Target, GDP-mannose pyrophosphatase from Bacteroidota (possibly a single domain of it): MNYRIIKEELVFDDYFKIKKATIEHELFNSKTIEVNRMCFERGDSVAILIYEKDTDTLLFTNQFRYPTIKDKDGWILELTAGTIENGEDPVERVKKEVEEEIGYDITKISFINSFFVSPGGTSERILLYYSEVNSADKIFKGGGMKYEKEDIQLVKLKTKEVINHLKNNQFRDAKTIIGLQWFLINNIK

Starting design, a 64-residue minibinder: MERAEIIRSLVEMARSGEVPSKTSQEARKRFKREYKRQFPGASDETVREAFKALARAVYEAVEQ

Folding the sequences together gives this model.
Amino acid sequence: MNYRIIKEELVFDDYFKIKKATIEHELFNSKTIEVNRMCFERGDSVAILIYEKDTDTLLFTNQFRYPTIKDKDGWILELTAGTIENGEDPVERVKKEVEEEIGYDITKISFINSFFVSPGGTSERILLYYSEVNSADKIFKGGGMKYEKEDIQLVKLKTKEVINHLKNNQFRDAKTIIGLQWFLINNIK
Amino acid sequence: MERAEIIRSLVEMARSGEVPSKTSQEARKRFKREYKRQFPGASDETVREAFKALARAVYEAVEQ
């Protein structure tokens, strides 16, 4: 099935970017339709699930996320994550984010999956990675970067505690849930 | 001297709690140059493990 972009423009170009496109695409009945669609352009991000072997813990960040305040207070547990900059190697971005946010030095990094976060509204994909560490691999304090106005807390949870949190729907971030479910299916019985 | 600059950077990052990518990368580059001057055949992995050991020692010393 085919589509054609007739027109595309930035309709909001500030801190956030929104595109609007006029698109002709096929319907399942072989006819075509012309529609206007909007896209929130964020680019792609990396995220990483980290298992600390010597403590049997999984590593999370806790930080304020304005869009989530309707749920509770706006502080939410997530995997370490960050936006990929133009031309940047995603693996190198992951290493930088882990160092900056939680203070760990990581070297062996595996790819889990990539997925769109909300295809009805944004082009953002997450490239999800996995790494194993020991507590000795924490060589910096972490906490994020002040000049980016970040305030990030490292949270370690025992594997058993993570399972309990999943059962009680206490994780509310999609990439975090996806990574944890992958971990349980593939790494723990 | 490269050693003094490396140690200064690690102490600063340990005390402040911030790890700017530029500062961390520069400290790693300086360490690699100094380490390979002493051990020319060292693998990149050996250099990384040695840097990690130094950085952790400084971090632990600052944290007390």

The site on the target combined a charged helical stretch (Glu92, Lys95, Lys96, Glu99, Glu100), the loop residues Asp105 and Thr107, and a run from Ala136 to Tyr147 that included the hydrophobic Ile139, Phe140 and Met145. Nothing here was measured, and every statement about binding was inferred from predicted structures. The starting design had no reliable pose on the target. Each mutant of the binder was made from, and compared with, the best design up to that point, called the working design.

Ser21Tyr with Tyr59Thr was predicted to improve binding by a large margin. The binder now took up a defined position. Tyr21, in its second helix, lay against the target's Lys95, Lys96, Glu99 and Glu100, hydrogen-bonded to Glu92 and made a backbone hydrogen bond to Glu100. Thr59, in the third helix, hydrogen-bonded to the backbone of the target's Ile139 and rested on Phe140. A tyrosine ring can cover the aliphatic stems of lysine and glutamate in a way serine cannot, though the gain could not be divided between the two mutations. This mutant became the working design.

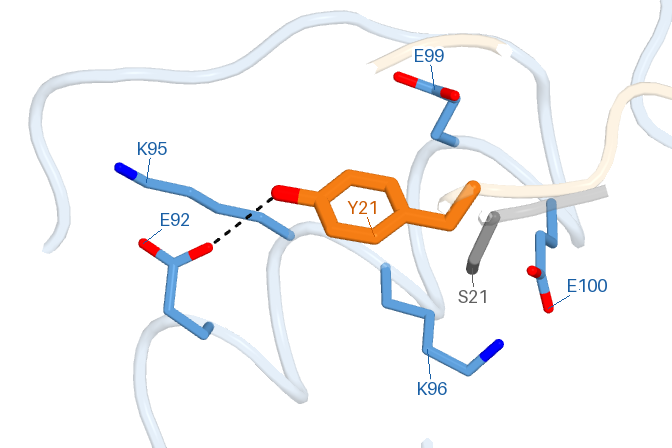
Ser21Tyr, with the old side chain in gray, the new one in orange and the target's Glu92, Lys95, Lys96, Glu99 and Glu100 in blue. Here and below, any dashes link polar atoms that lie close in one sampled model; the discussion ignores those that don't recur across predictions.

Met1Asn with Ala27Ile was annotated as affinity-enhancing in the prediction. Neither the N-terminus nor position 27, in the second helix, had a lasting contact with the target before or after. Elsewhere, the binder's Met13 gained packing on Phe140, Lys52 gained packing on Asp137 and Ser16 made a backbone hydrogen bond to Lys146, while Glu18 stopped packing on Lys146. The effect was presumably indirect, perhaps a shift in how the helices sat. Both mutations were kept.

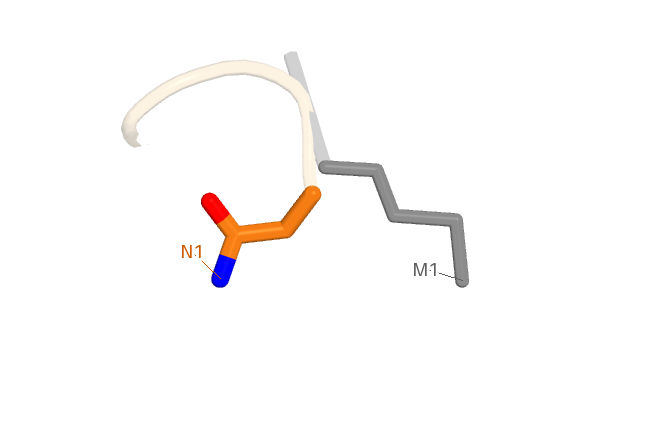
Met1Asn, with no target residue near enough to draw.

The short version for Ala55Arg with Arg56Thr: much worse predicted binding. In the third helix, Ala55 had fitted against the target's Ile139 and Phe140, and Arg56 had lain along Ala136 and Ile139 while hydrogen-bonding to the Ala136 backbone. The mutant had no dependable pose. Arginine may have been too bulky for the hydrophobic spot at 55, threonine too short at 56, or both.

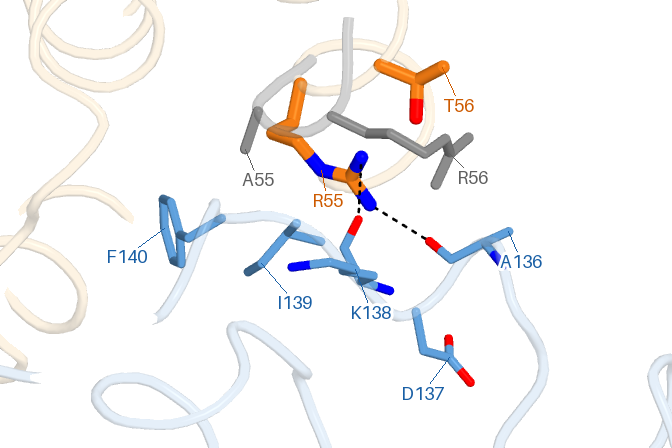
Ala55Arg and Arg56Thr beside target residues Ala136 to Phe140.

Glu18Leu with Arg56Lys was expected to impair binding. Glu18, in the loop after the first helix, had touched the target's Met145 and hydrogen-bonded to the Lys146 backbone, whereas leucine only packed on Tyr147. Lys56 kept arginine's packing on Ala136 and Ile139 but lost its hydrogen bond. Each mutation thus removed a bond to the target's main chain, and either could have caused the drop.

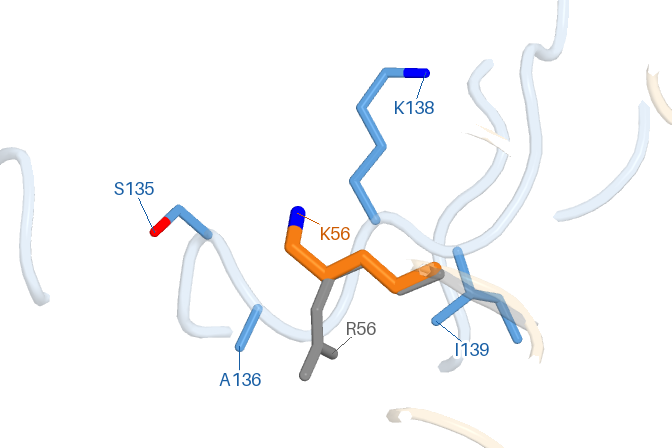
Arg56Lys near the target's Ser135, Ala136, Lys138 and Ile139.

For Glu18Lys with Lys52Ala, the predicted annotation was strongly affinity-reducing. Lys52, in the third helix, had packed on the target's Asp105, Asp137 and Ile139 and formed a salt bridge with Asp137. Alanine merely grazed Asp105 and Ile139, leaving this acidic patch without one of its positive partners. Lys18 packed on Lys146 without glutamate's hydrogen bond, and the binder's Ser16 lost its backbone bond to the same residue.

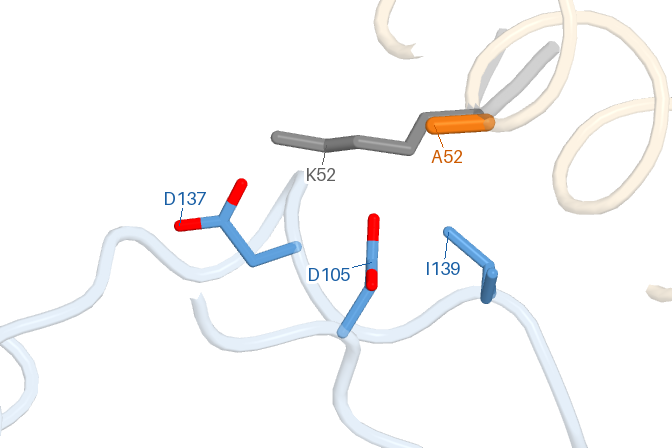
Lys52Ala facing the target's Asp105, Asp137 and Ile139.

For Ser16Ala, the short version was that modelled binding was better. This first-helix residue bonded to the target's Lys146 through its backbone, so the link survived removal of the hydroxyl. The only other change was that the binder's Met13 no longer packed on Phe140, and the contacts did not explain the gain. Alanine's greater preference for helices may have helped. The mutation joined the working design.

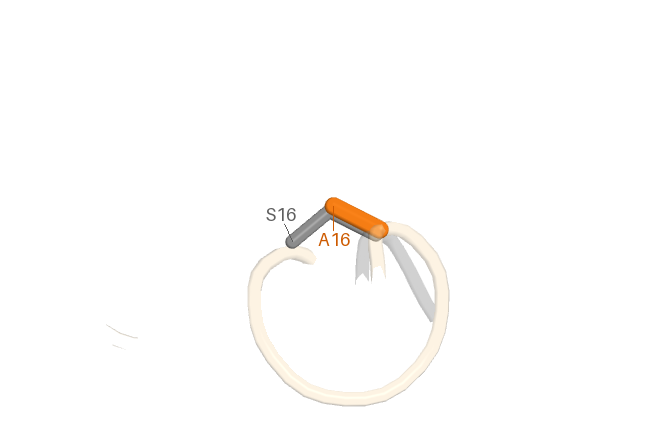
Ser16Ala, with no target residue within drawing range.

Val19Tyr with Ser24Lys was predicted to weaken binding a great deal. Tyr19, in the loop, kept valine's contact with the target's Phe140 and added Lys141. Lys24, in the second helix, stayed on Phe140 and replaced serine's hydrogen bond to Glu99 with a salt bridge. However, the binder's Tyr21 lost its bonds to Glu92 and Glu100 and its packing on Lys95. The larger side chains seemed to have bought new contacts at the cost of displacing that tyrosine.

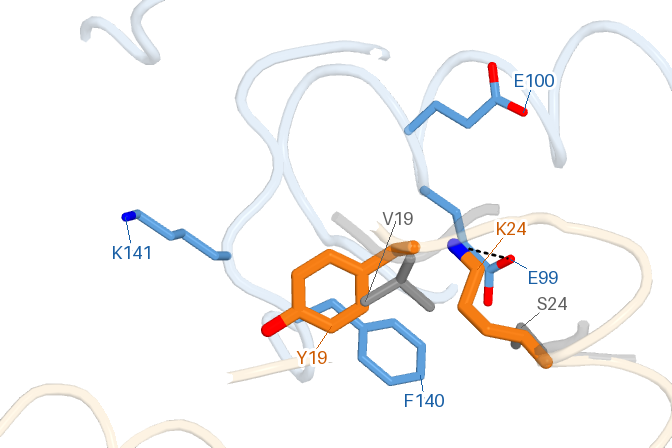
Val19Tyr and Ser24Lys with the target's Glu99, Glu100, Phe140 and Lys141.

Arg48Lys with Thr59Ser was annotated as sharply reducing predicted affinity. Lys48, in the third helix, kept arginine's salt bridge with the target's Asp105 and its packing on Thr107. Ser59 still bonded to the Ile139 backbone but no longer touched Phe140. That pointed to threonine's methyl group as useful, although a poorer salt bridge from lysine could not be excluded.

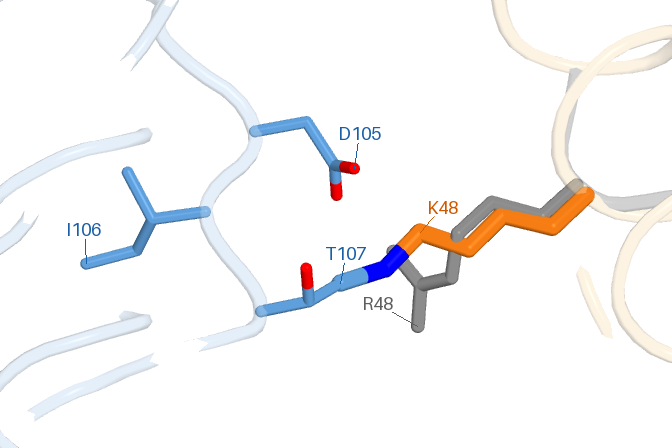
Arg48Lys beside the target's Asp105, Ile106 and Thr107.

In short, Glu18Lys on its own meant worse computed binding. Lysine packed on the target's Gly144, Met145 and Lys146 and hydrogen-bonded to the Glu150 backbone. It gave up glutamate's bond to the Lys146 backbone, and the binder's Ala16 lost its bond to Lys146 too. As with leucine earlier, new contacts apparently did not make up for a looser hold on that residue.

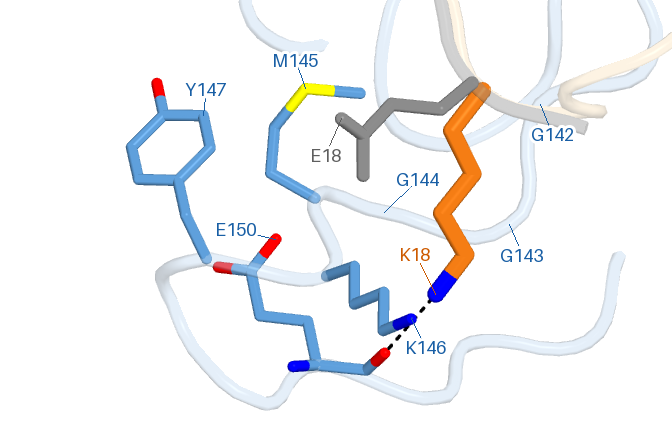
Glu18Lys along the target's Gly142 to Tyr147 and Glu150.

Val19Ile was expected to make no real difference to binding. Both branched hydrophobic side chains packed on the target's Phe140, and the extra carbon found no new partner. The working design kept valine.

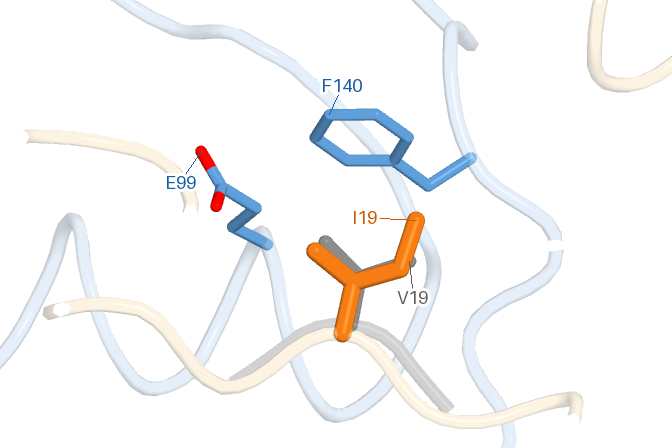
Val19Ile next to the target's Glu99 and Phe140.

The computed annotation for Lys52Tyr with Arg56Lys was heavily affinity-reducing. The mutant had no trustworthy pose. Tyrosine could not replace the salt bridge from Lys52 to the target's Asp137, and lysine at 56 had already failed once to keep the bond to Ala136. Weakening both adjacent holds on the target may have been enough to unseat the third helix.

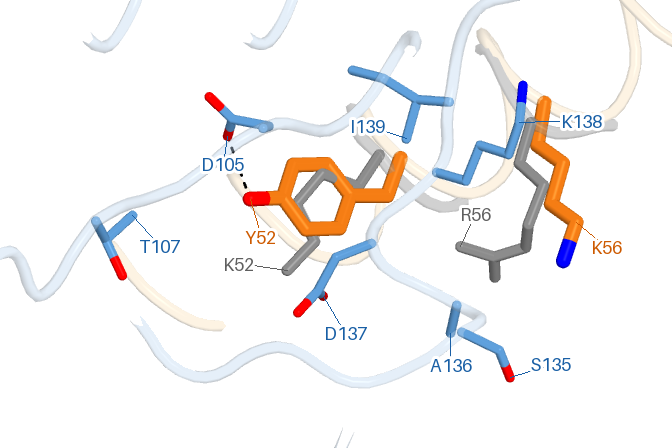
Lys52Tyr and Arg56Lys with the target's Asp105, Thr107 and Ser135 to Ile139.

The short version for Gly17Ala: likely no change in predicted binding. This loop glycine only brushed the target's Lys141 and Gly142, and alanine added an equally faint contact with Lys146. There seemed to be room for a methyl group but little for it to do, and glycine stayed.

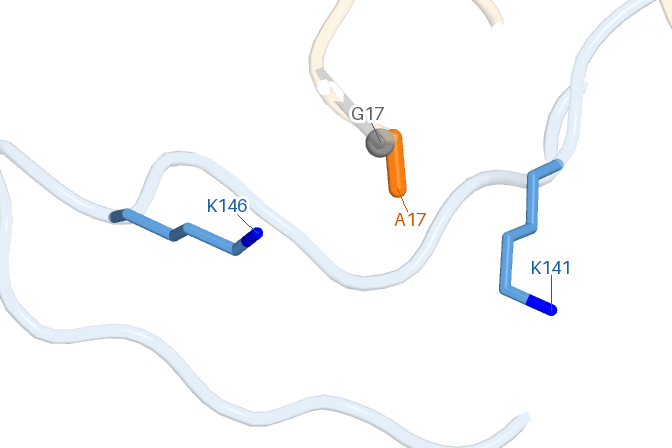
Gly17Ala near the target's Lys141 and Lys146.

Arg56Ile was predicted to impair binding severely. Isoleucine still packed on the target's Ile139 but lost both the packing and the hydrogen bond at Ala136. With no second mutation to share the blame, this suggested that position 56 needed arginine's reach and hydrogen-bond donors as well as hydrophobic contact.

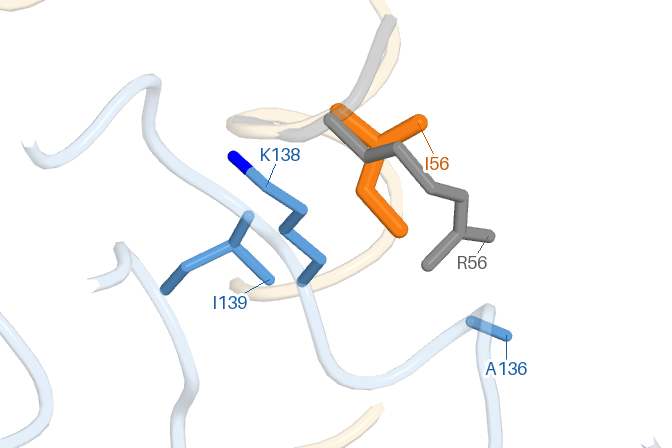
Arg56Ile beside the target's Ala136, Lys138 and Ile139.

Tyr21Ile with Gln25Asn was annotated as greatly reducing modelled affinity. No convincing pose remained. Gln25, in the second helix, had scarcely reached the target's Glu99, whereas Tyr21 had spanned the charged helix from Glu92 to Glu100. Losing the ring and its hydroxyl was the likelier cause, although the pair was not separated.

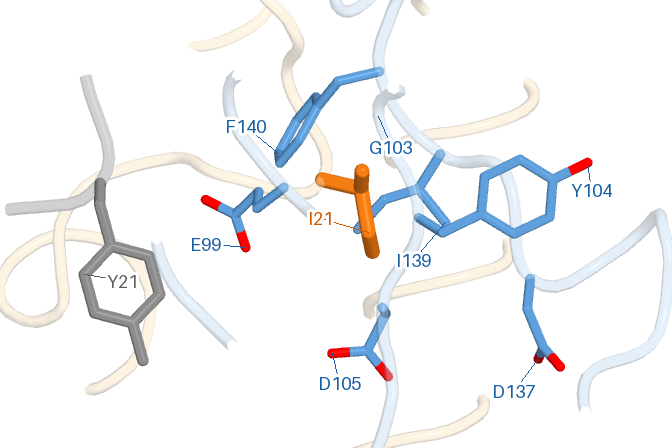
Tyr21Ile, with the mutant laid onto the earlier design's pose, shown with target residues including Glu99, Asp105, Ile139 and Phe140.

Put briefly, Arg28Asn gave far worse predicted binding. From the second helix, Arg28 had formed salt bridges with both Glu99 and Asp105 of the target. With a short, neutral asparagine there, the binder had no settled pose, suggesting that a long positive side chain between these carboxylates helped fix its position.

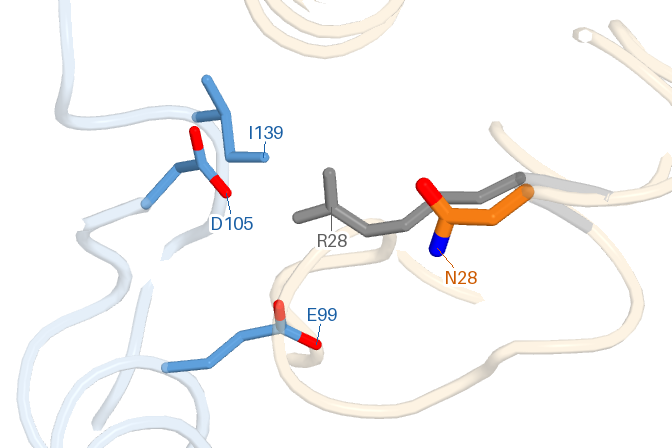
Arg28Asn, with the mutant laid onto the earlier design's pose, near the target's Glu99, Asp105 and Ile139.

Tyr21Phe with Lys52Ser was expected to lower affinity. Phenylalanine retained tyrosine's packing and the backbone bond to the target's Glu100, losing only the bond to Glu92. Ser52 hydrogen-bonded to Asp105 but gave up lysine's packing and its salt bridge with Asp137. The decline was milder than in the other mutants at either position, perhaps because both replacements did part of the original job.

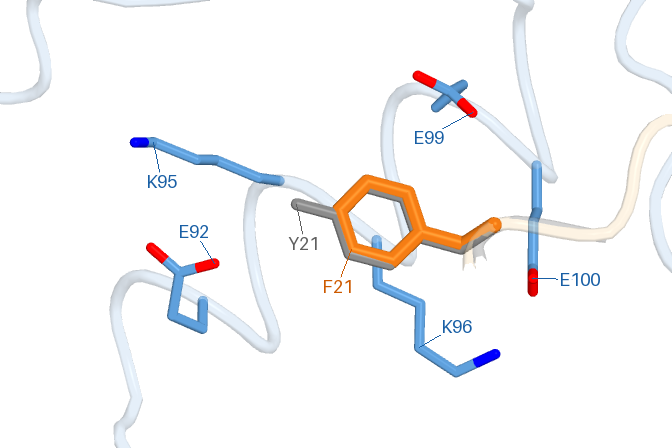
Tyr21Phe against the target's Glu92, Lys95, Lys96, Glu99 and Glu100.

Annotation for Val19Thr with Tyr21Arg: a large predicted loss of affinity. Thr19 left the target's Phe140 and just skimmed Met145, while Arg21 held no persistent contact despite the glutamates on offer. The binder's Met13 regained packing on Phe140, which did not compensate. Making position 19 polar and removing the ring at 21 could each have contributed.

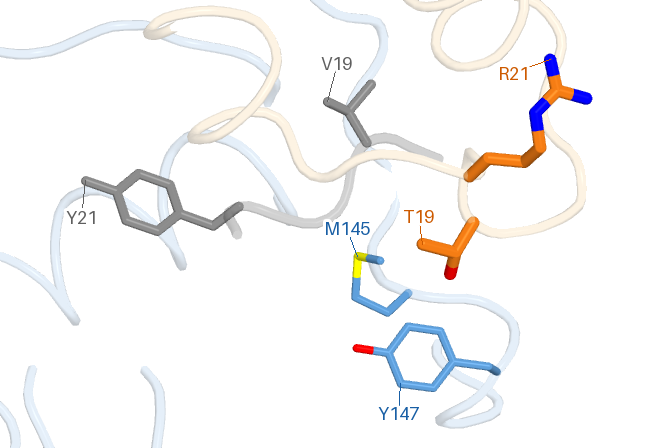
Tyr21Arg and Val19Thr, with the old binder laid onto the new pose, near the target's Met145 and Tyr147.

The best design overall was the one reached with Ser16Ala, which also carried Met1Asn, Ser21Tyr, Ala27Ile and Tyr59Thr. It had a confidently modelled interface and was predicted to bind far better than the start.

Final design: NERAEIIRSLVEMARAGEVPYKTSQEIRKRFKREYKRQFPGASDETVREAFKALARAVTEAVEQ

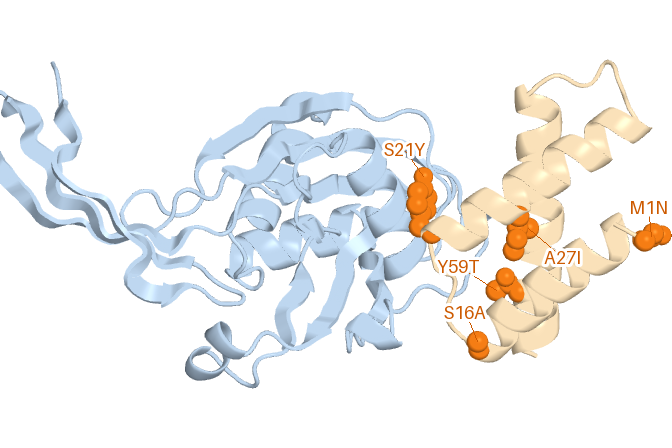
The final complex, with the target in pale blue, the binder in pale orange and the side chains that differ from the start as orange spheres.

For this target, the predictions favored an aromatic ring at binder position 21, preferably tyrosine, lying across the charged helix and reaching Glu92. They favored long positive side chains at the acidic patch: Arg28 between Glu99 and Asp105, Arg48 at Asp105 and Lys52 at Asp137. Around the target's Ile139 and Phe140 they favored compact residues, namely valine or isoleucine at 19, Ser24, Ala55 and Thr59. Hydrogen bonds to the target's backbone from Glu18, Arg56 and Thr59 completed the interface, along with the main-chain link from Ala16 to Lys146.

The changes to avoid, by the same predictions, were shortening Arg28 or Arg56, reversing the charge at 18, removing the charge at 52 or the ring at 21, and crowding Phe140 with large side chains. The evidence was firmest for positions 18, 28 and 56, where the unfavorable changes included single mutations, while the other warnings rested on pairs.